# Shaping a nanobody against a DUF3303 domain-containing protein

The starting design is a nanobody (VHH) that sits against a mostly helical surface of its target, a DUF3303 domain-containing protein. All structures and binding effects here come from building and evaluating computer models, not from measurement.

Target sequence: MSLMDALFYWLQMKWVSSAHPDDEAARETLLFFAQILSEDHGLTSFEVSSMDAGKVHVTYLKFDGSSRTVWFDREAVEQLNREMFGSPDNGNDDSDEAEEEETV

Starting nanobody: EVQLLESGGGEVQPGGSLRLSCAASGFDISNSIMSWYRQAPGKQREWVSVISKRGGTIYAESVKGRFTISRDNAKNTLYLQMSSLRAEDTAVYYCAKSVFSRDGSERYWGQGTLVTVKP

The two are predicted to dock like this:
């Protein structure tokens, strides 16, 4: 899993956990991706550095002291929360196979 | 003592299916975040899928739509149903338990089970 993919999953779970602060399982899944970022990708810090209606910027620091800022589409970051909590079934739904949305 | 024992690996044709199992002992999987990883020859171990305590599931993009993580709490067993297998899925597959505390985090690993997708 690439660093960009790991940052994206971490952001998605950050969104879910923020929207549902009493959900201990979501918080632990957020910590799970934080563990991947720190232990598998060697990040010493990673934070949302800015956010607007369209973008989420993440600044991260590696062990060697180098720092980078990357950005993700905000709609894509919000999508997991909608998939988990927008279904009429219980939030782990086998029948709603993810339509892989490619917007043109 | 935490123990994780993977099984169900083997050889399969491209497009085939396998179901991996991970028998857990020394803890209840219902109280833990559980995951699958894989390591192809000469590559770093990579995350495949995770299931939360509430049963929420997330997949690596490379396996989304083809693999399904699940568990049976009565059998204390984690599963990975793999379908539409490809040569790139050839790897040793590991289940893992993640533990989070105020001192940091730990991962407990099984010994792994080999999946070979023949060309």
């Amino acid at each position: 899993m690439s660093l960009m993919d790991a940052l994206f999953y971490w952001l998605q779970m950050k969104w879910v956990s923020s929207a549902h602060p009493d959900d201990e399982a979501a918080r632990e899944t957020l910590l799970f991706f934080a563990q991947i970022l720190s232990e598998d990708h060697g990040l010493t810090s990673f934070e949302v550095s800015s956010m607007d209606a369209g973008k989420v910027h993440v600044t991260y620091l590696k062990f060697d002291g180098s720092s980078r800022t990357v950005w993700f589409d905000r709609e894509a970051v919000e999508q997991l929360n909608r998939e988990m909590f927008g279904s009429p079934d219980n939030g782990n739904d086998d029948s709603d196979e993810a339509e892989e949305e490619e917007t043109v | 003592e935490v123990q994780l024992l993977e099984s169900g690996g083997g050889e399969v044709q491209p497009g085939g299916s396998l179901r991996l199992s991970c028998a857990a002992s020394g803890f209840d999987i219902s109280n833990s975040i559980m995951s699958w990883y894989r390591q192809a020859p000469g590559k770093q171990r990579e995350w495949v899928s995770v299931i939360s305590k509430r049963g929420g599931t997330i997949y690596a993009e490379s396996v989304k739509g083809r693999f399904t993580i699940s568990r049976d709490n009565a059998k204390n067993t984690l599963y990975l149903q793999m379908s539409s297998l490809r040569a790139e899925d050839t790897a040793v597959y590991y289940c893992a338990k993640s533990v989070f505390s105020r001192d940091g985090s730990e991962r407990y690993w099984g010994q792994g089970t080999l999946v070979t997708v023949k060309p």

Numbering runs sequentially along each chain, not by an antibody scheme. Binder residues I33, S35, Y37, W47, V50 and F100 gather around target F32, while binder I58 rests on target Y9, M13 and F33. Charged pairs flank this hydrophobic center: binder K53 with target E24 and E28, binder R54 with target D23, and binder R107 with target E39 and D40.

Each design mutates the running best, initially the starting nanobody, and is compared with it.

## 1. What does S105->T in CDR3 do?

Prediction: The modelled interaction gets weaker. Binder S105 lies against target Q35 and hydrogen bonds to target Q35 and E39. Threonine keeps the hydroxyl but adds a methyl group, which may disturb that geometry, although the variant has no reliable pose to confirm it. Serine stays.

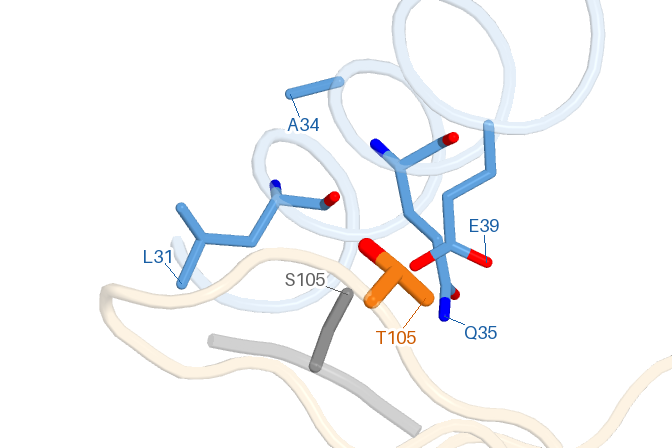
S105->T overlaid on the earlier pose near target L31, A34, Q35 and E39, with the old side chain gray, the new one orange and the target blue. In every panel, a dashed line is a polar contact in that particular model; a bond that most other predictions lack is treated as absent in the text.

## 2. How does I33->R in CDR1 fare?

Prediction: The calculation disfavors it. Binder I33 packs against target T29 and F32, whereas the arginine variant cannot be placed with confidence. A long, charged side chain probably suits this largely nonpolar spot poorly. The mutation is dropped.

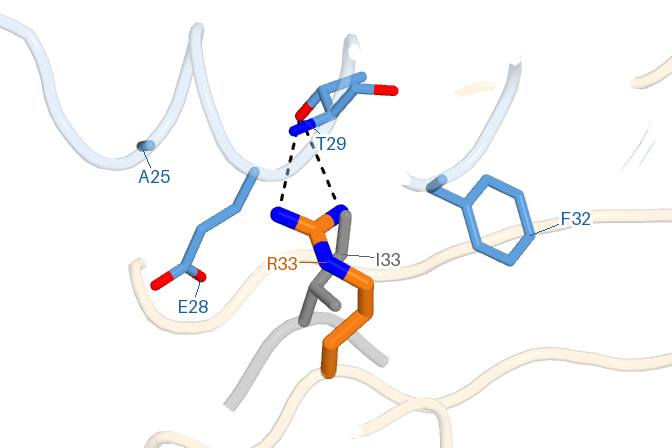
I33->R beside target A25, E28, T29 and F32.

## 3. What follows from R54->D/S105->V?

Prediction: Predicted binding is sharply reduced. In the running best, binder R54 forms a salt bridge with target D23 and touches target A25. Aspartate would face a like charge there, and valine lacks the hydroxyl that binder S105 offers target Q35 and E39. Either could hurt, but they come together and yield no dependable pose. Neither is kept.

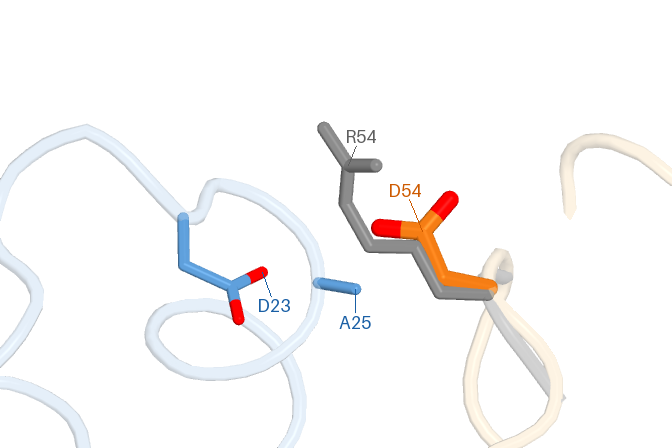
R54->D overlaid on the earlier pose near target D23 and A25.

## 4. How does the complex respond to K53->F/I58->T in CDR2?

Prediction: The pair is predicted to destabilize the complex greatly. Phenylalanine cannot replace the salt bridges from binder K53 to target E24 and E28, and threonine offers less nonpolar surface than binder I58 to target Y9, M13 and F33. Both explanations are inferences, since the variant's placement is uncertain. The starting design remains the running best.

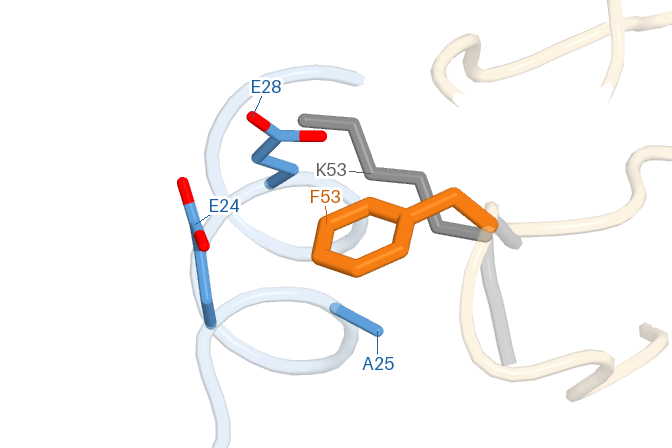
K53->F overlaid on the earlier pose near target E24, A25 and E28.

## 5. What is the effect of G56->Y in CDR2?

Prediction: The modelled interaction gets stronger. Binder G56 has no side chain and makes no consistent contact. Tyrosine reaches target A25 and M84 and hydrogen bonds to the backbone of target A26. The gain likely comes from putting an idle position to work, with a residue capable of both packing and polar contact. This design becomes the running best.

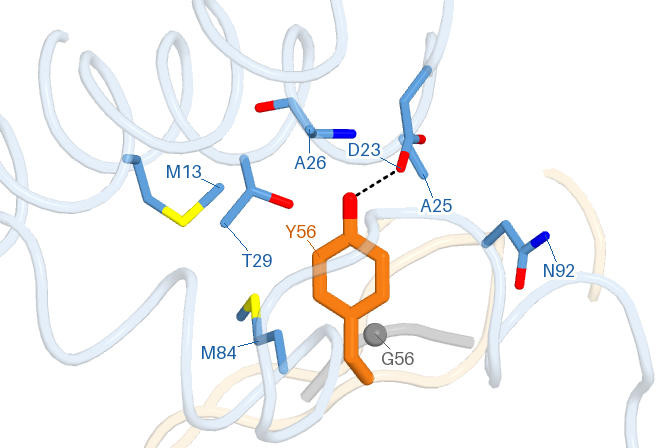
G56->Y among target residues including A25, A26 and M84.

## 6. What happens with S35->D/Y56->F?

Prediction: The calculation strongly disfavors this design. Binder S35, in CDR1, sits against target F32, where aspartate may bury a charge without a partner. Phenylalanine keeps the ring of binder Y56 but drops the hydroxyl that presumably bonds to the backbone of target A26. No trustworthy pose emerges, and the effects cannot be separated. S35 and Y56 stay in the binder.

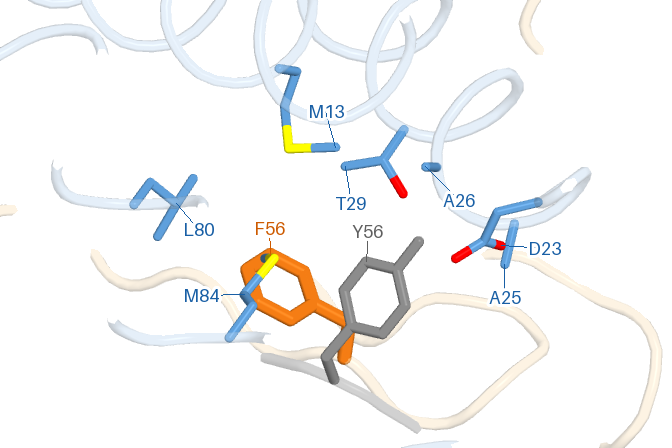
Y56->F overlaid on the earlier pose, with target residues including A25, A26 and M84.

## 7. Does S98->T in CDR3 change the interaction?

Prediction: The modelled interaction gets much weaker. In the starting complex, binder S98 hydrogen bonds to target Q35. Threonine could make the same bond, yet the variant finds no convincing placement. Its methyl group may interfere in this setting, but the contacts do not explain so large a loss. The running best stands.

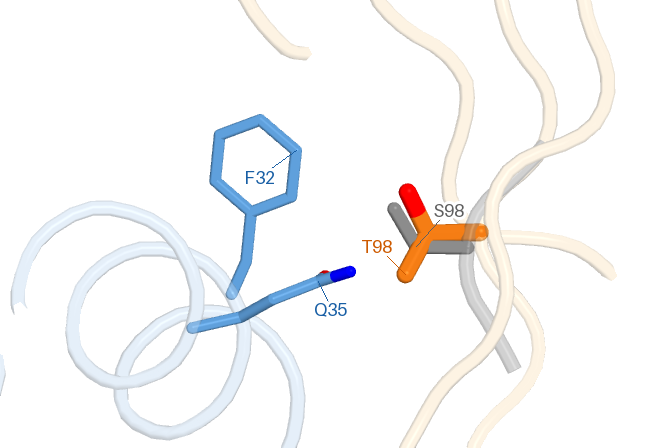
S98->T next to target F32 and Q35.

## 8. Where does Y56->W/I58->Y lead?

Prediction: Predicted binding is reduced. Binder W56 packs against target M13, A26 and M84, but lacks tyrosine's backbone hydrogen bond and its contact with target A25. Binder Y58 keeps isoleucine's contacts with target Y9 and F33, trading target M13 and M84 for T29.

Elsewhere, binder I33 leaves target T29 and binder R54 leaves target A25, while binder A60 meets target M1 and binder E61 nears the like charge of target D5. The bulkier pair may shift the whole fit, though neither mutation can be singled out. Both are discarded.

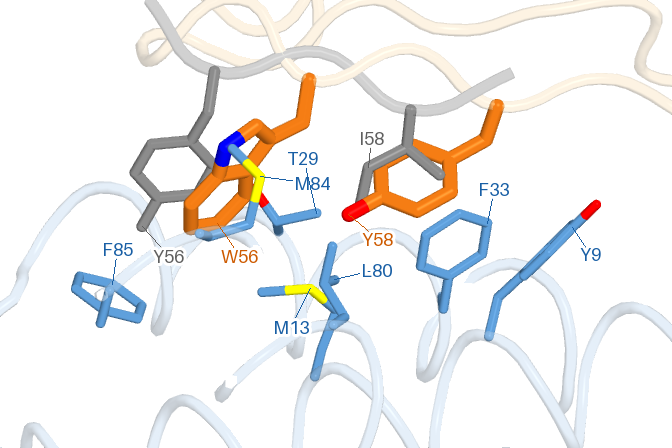
Y56->W/I58->Y with target residues including Y9, M13, T29, F33 and M84.

## 9. What does I33->L do?

Prediction: It is predicted to stabilize the complex. Binder L33 keeps isoleucine's contacts with target T29 and F32 and also reaches target E28, as binder F100 now does too. Leucine is the same size as isoleucine but branches farther from the backbone, so the benefit probably lies in shape. The new running best carries L33 and Y56.

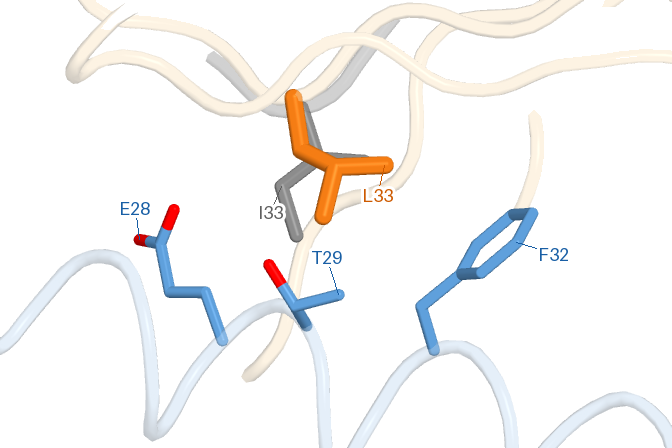
I33->L beside target E28, T29 and F32.

## 10. How does F100->Q in CDR3 fare?

Prediction: The calculation disfavors the mutation. Binder F100 spreads across target E28, L31 and F32, while glutamine retains only target L31. Binder R107 also stops packing against target Q35. A flexible amide seems a poor substitute for a broad nonpolar ring on this helix face, and phenylalanine stays.

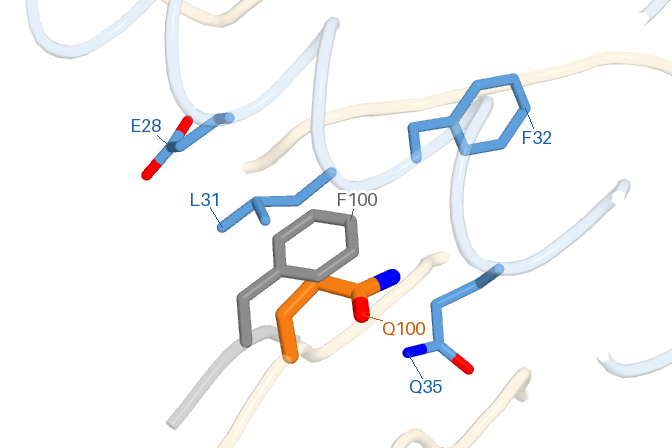
F100->Q near target E28, L31, F32 and Q35.

## 11. What comes of L33->I/S35->Y?

Prediction: Predicted binding is greatly reduced. Binder L33 touches target E28, T29 and F32, and binder S35 also meets target F32; the variant's contacts cannot be assigned reliably. Returning to isoleucine undoes the gain of design 9, but earlier designs sit on the target with that residue. This suggests that tyrosine adds a penalty, perhaps by crowding target F32. The pair is set aside.

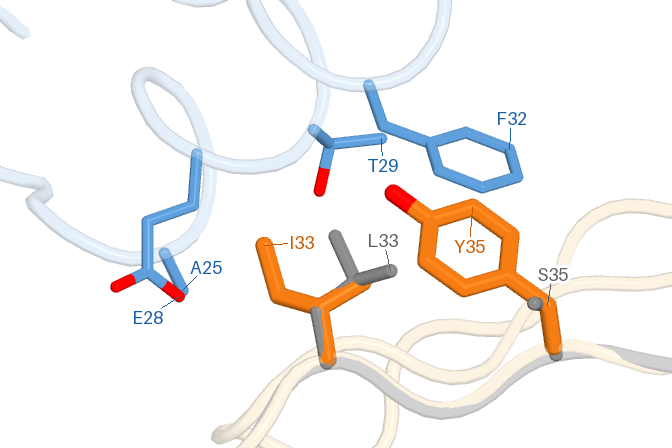
L33->I/S35->Y overlaid on the earlier pose near target A25, E28, T29 and F32.

## 12. What happens with S52->N/I58->F in CDR2?

Prediction: Predicted binding is improved. Binder S52 only grazes target A25 and T29, whereas the longer asparagine hydrogen bonds to target T29. Binder F58 keeps isoleucine's contacts with target Y9, M13 and F33, and exchanges target M84 for T29 and L80.

There are apparent costs: binder K53 no longer packs against target E28, binder Y56 leaves target A25, and binder E61 approaches acidic target D5. The new hydrogen bond, the ring's fit in a hydrophobic patch, or both may outweigh them. N52 and F58 join the running best together.

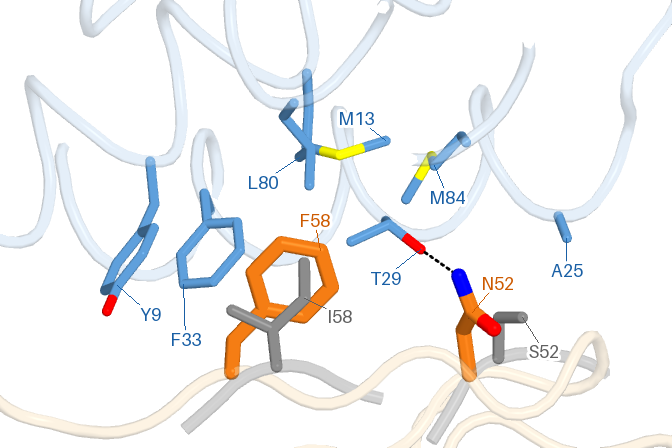
S52->N/I58->F with target residues including Y9, M13, T29, F33 and L80.

## 13. What is the effect of Y56->E?

Prediction: Predicted binding is essentially unchanged. By now binder Y56 packs only against target M84, and glutamate does so too, presumably through its methylene groups. Binder R54 also regains contact with target A25. In this background the ring appears dispensable, but with no clear gain, tyrosine stays.

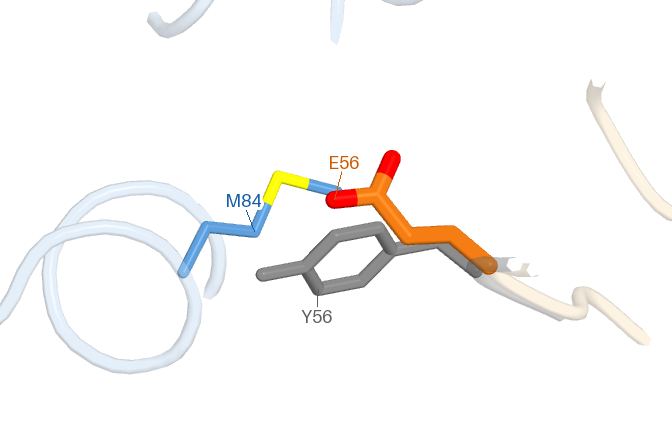
Y56->E beside target M84.

## 14. How does the complex respond to K53->R?

Prediction: The modelled interaction holds about steady. Like lysine, binder R53 lies against target E24 and A25 and forms salt bridges with target E24 and E28. A long, positively charged side chain of either kind seems to serve this acidic patch. The running best keeps lysine.

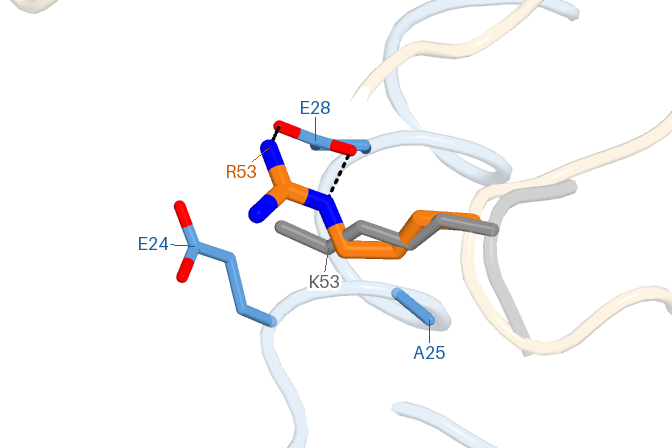
K53->R near target E24, A25 and E28.

## 15. What does S98->T do in the current background?

Prediction: The calculation shows no clear preference. Binder S98 now merely brushes target F32, and threonine makes only glancing contact with target F32 and Q35. The same mutation is strongly disfavored in design 7. It may be tolerated here because the serine no longer hydrogen bonds to target Q35, a reminder that a mutation's effect depends on the surrounding sequence. Serine is retained.

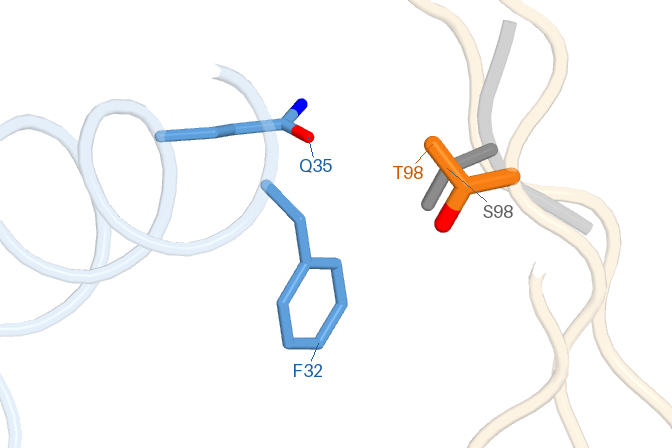
S98->T alongside target F32 and Q35.

## 16. What follows from R107->K in CDR3?

Prediction: The predicted stability of the complex is about the same. Binder R107 forms salt bridges with target E39 and D40, whereas lysine hydrogen bonds to target Q35 instead. The new bond may compensate, or the salt bridges may contribute little overall. Arginine stays.

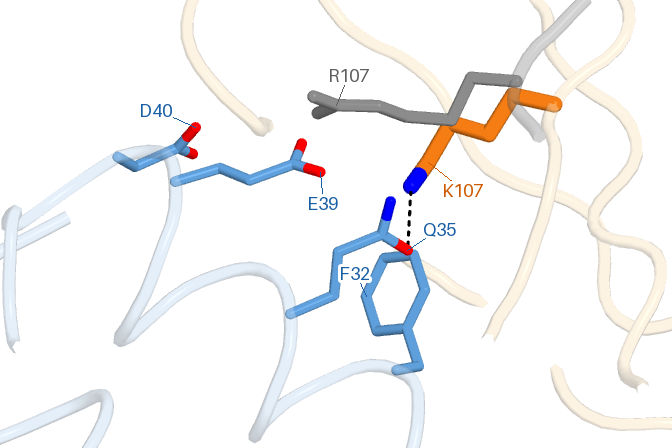
R107->K near target F32, Q35, E39 and D40.

## The overall best design

Design 12 is the overall best, carrying I33->L/S52->N/G56->Y/I58->F. Its predicted binding is greatly improved over the start, and its interface is modelled with moderate confidence.

Final nanobody: EVQLLESGGGEVQPGGSLRLSCAASGFDISNSLMSWYRQAPGKQREWVSVINKRGYTFYAESVKGRFTISRDNAKNTLYLQMSSLRAEDTAVYYCAKSVFSRDGSERYWGQGTLVTVKP

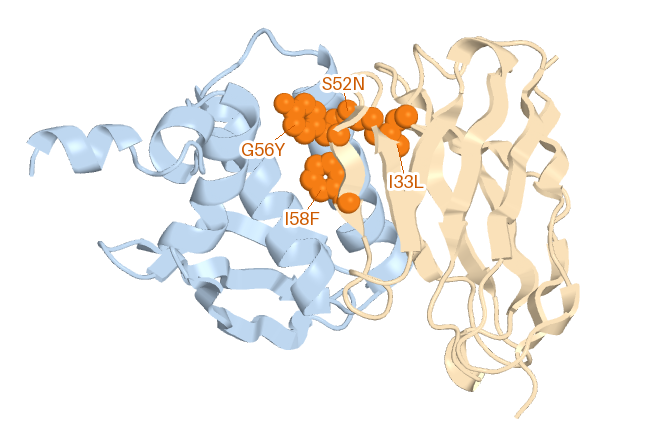
The whole final complex, with the target pale blue, the binder pale orange and the side chains that differ from the start as orange spheres.

## What this target wants from a binder

The predictions favor a well-fitted hydrophobic center. Around target F32, that means leucine at binder position 33, phenylalanine at 100 and probably a small, neutral residue at 35. Binder W47 and V50 also cover this area, though neither is tested. Phenylalanine at binder position 58, against target Y9, M13 and F33, is favored jointly with asparagine at 52, which bonds to target T29. Binder position 56 benefits from a side chain that reaches target M84: tyrosine beats glycine, and glutamate does about as well as tyrosine in the final background.

At the acidic edges, the favored designs keep positive charge at binder positions 53, 54 and 107, with lysine and arginine comparable at 53 and 107. Near target Q35, serine is preferred at binder position 105 and is the safer choice at 98.

The calculations argue against arginine at binder position 33 and glutamine at 100. With less certainty, because the evidence comes from paired mutations, they also discourage charge or bulk at 35, loss of positive charge at 53 or 54, threonine at 58, and tryptophan at 56 combined with tyrosine at 58.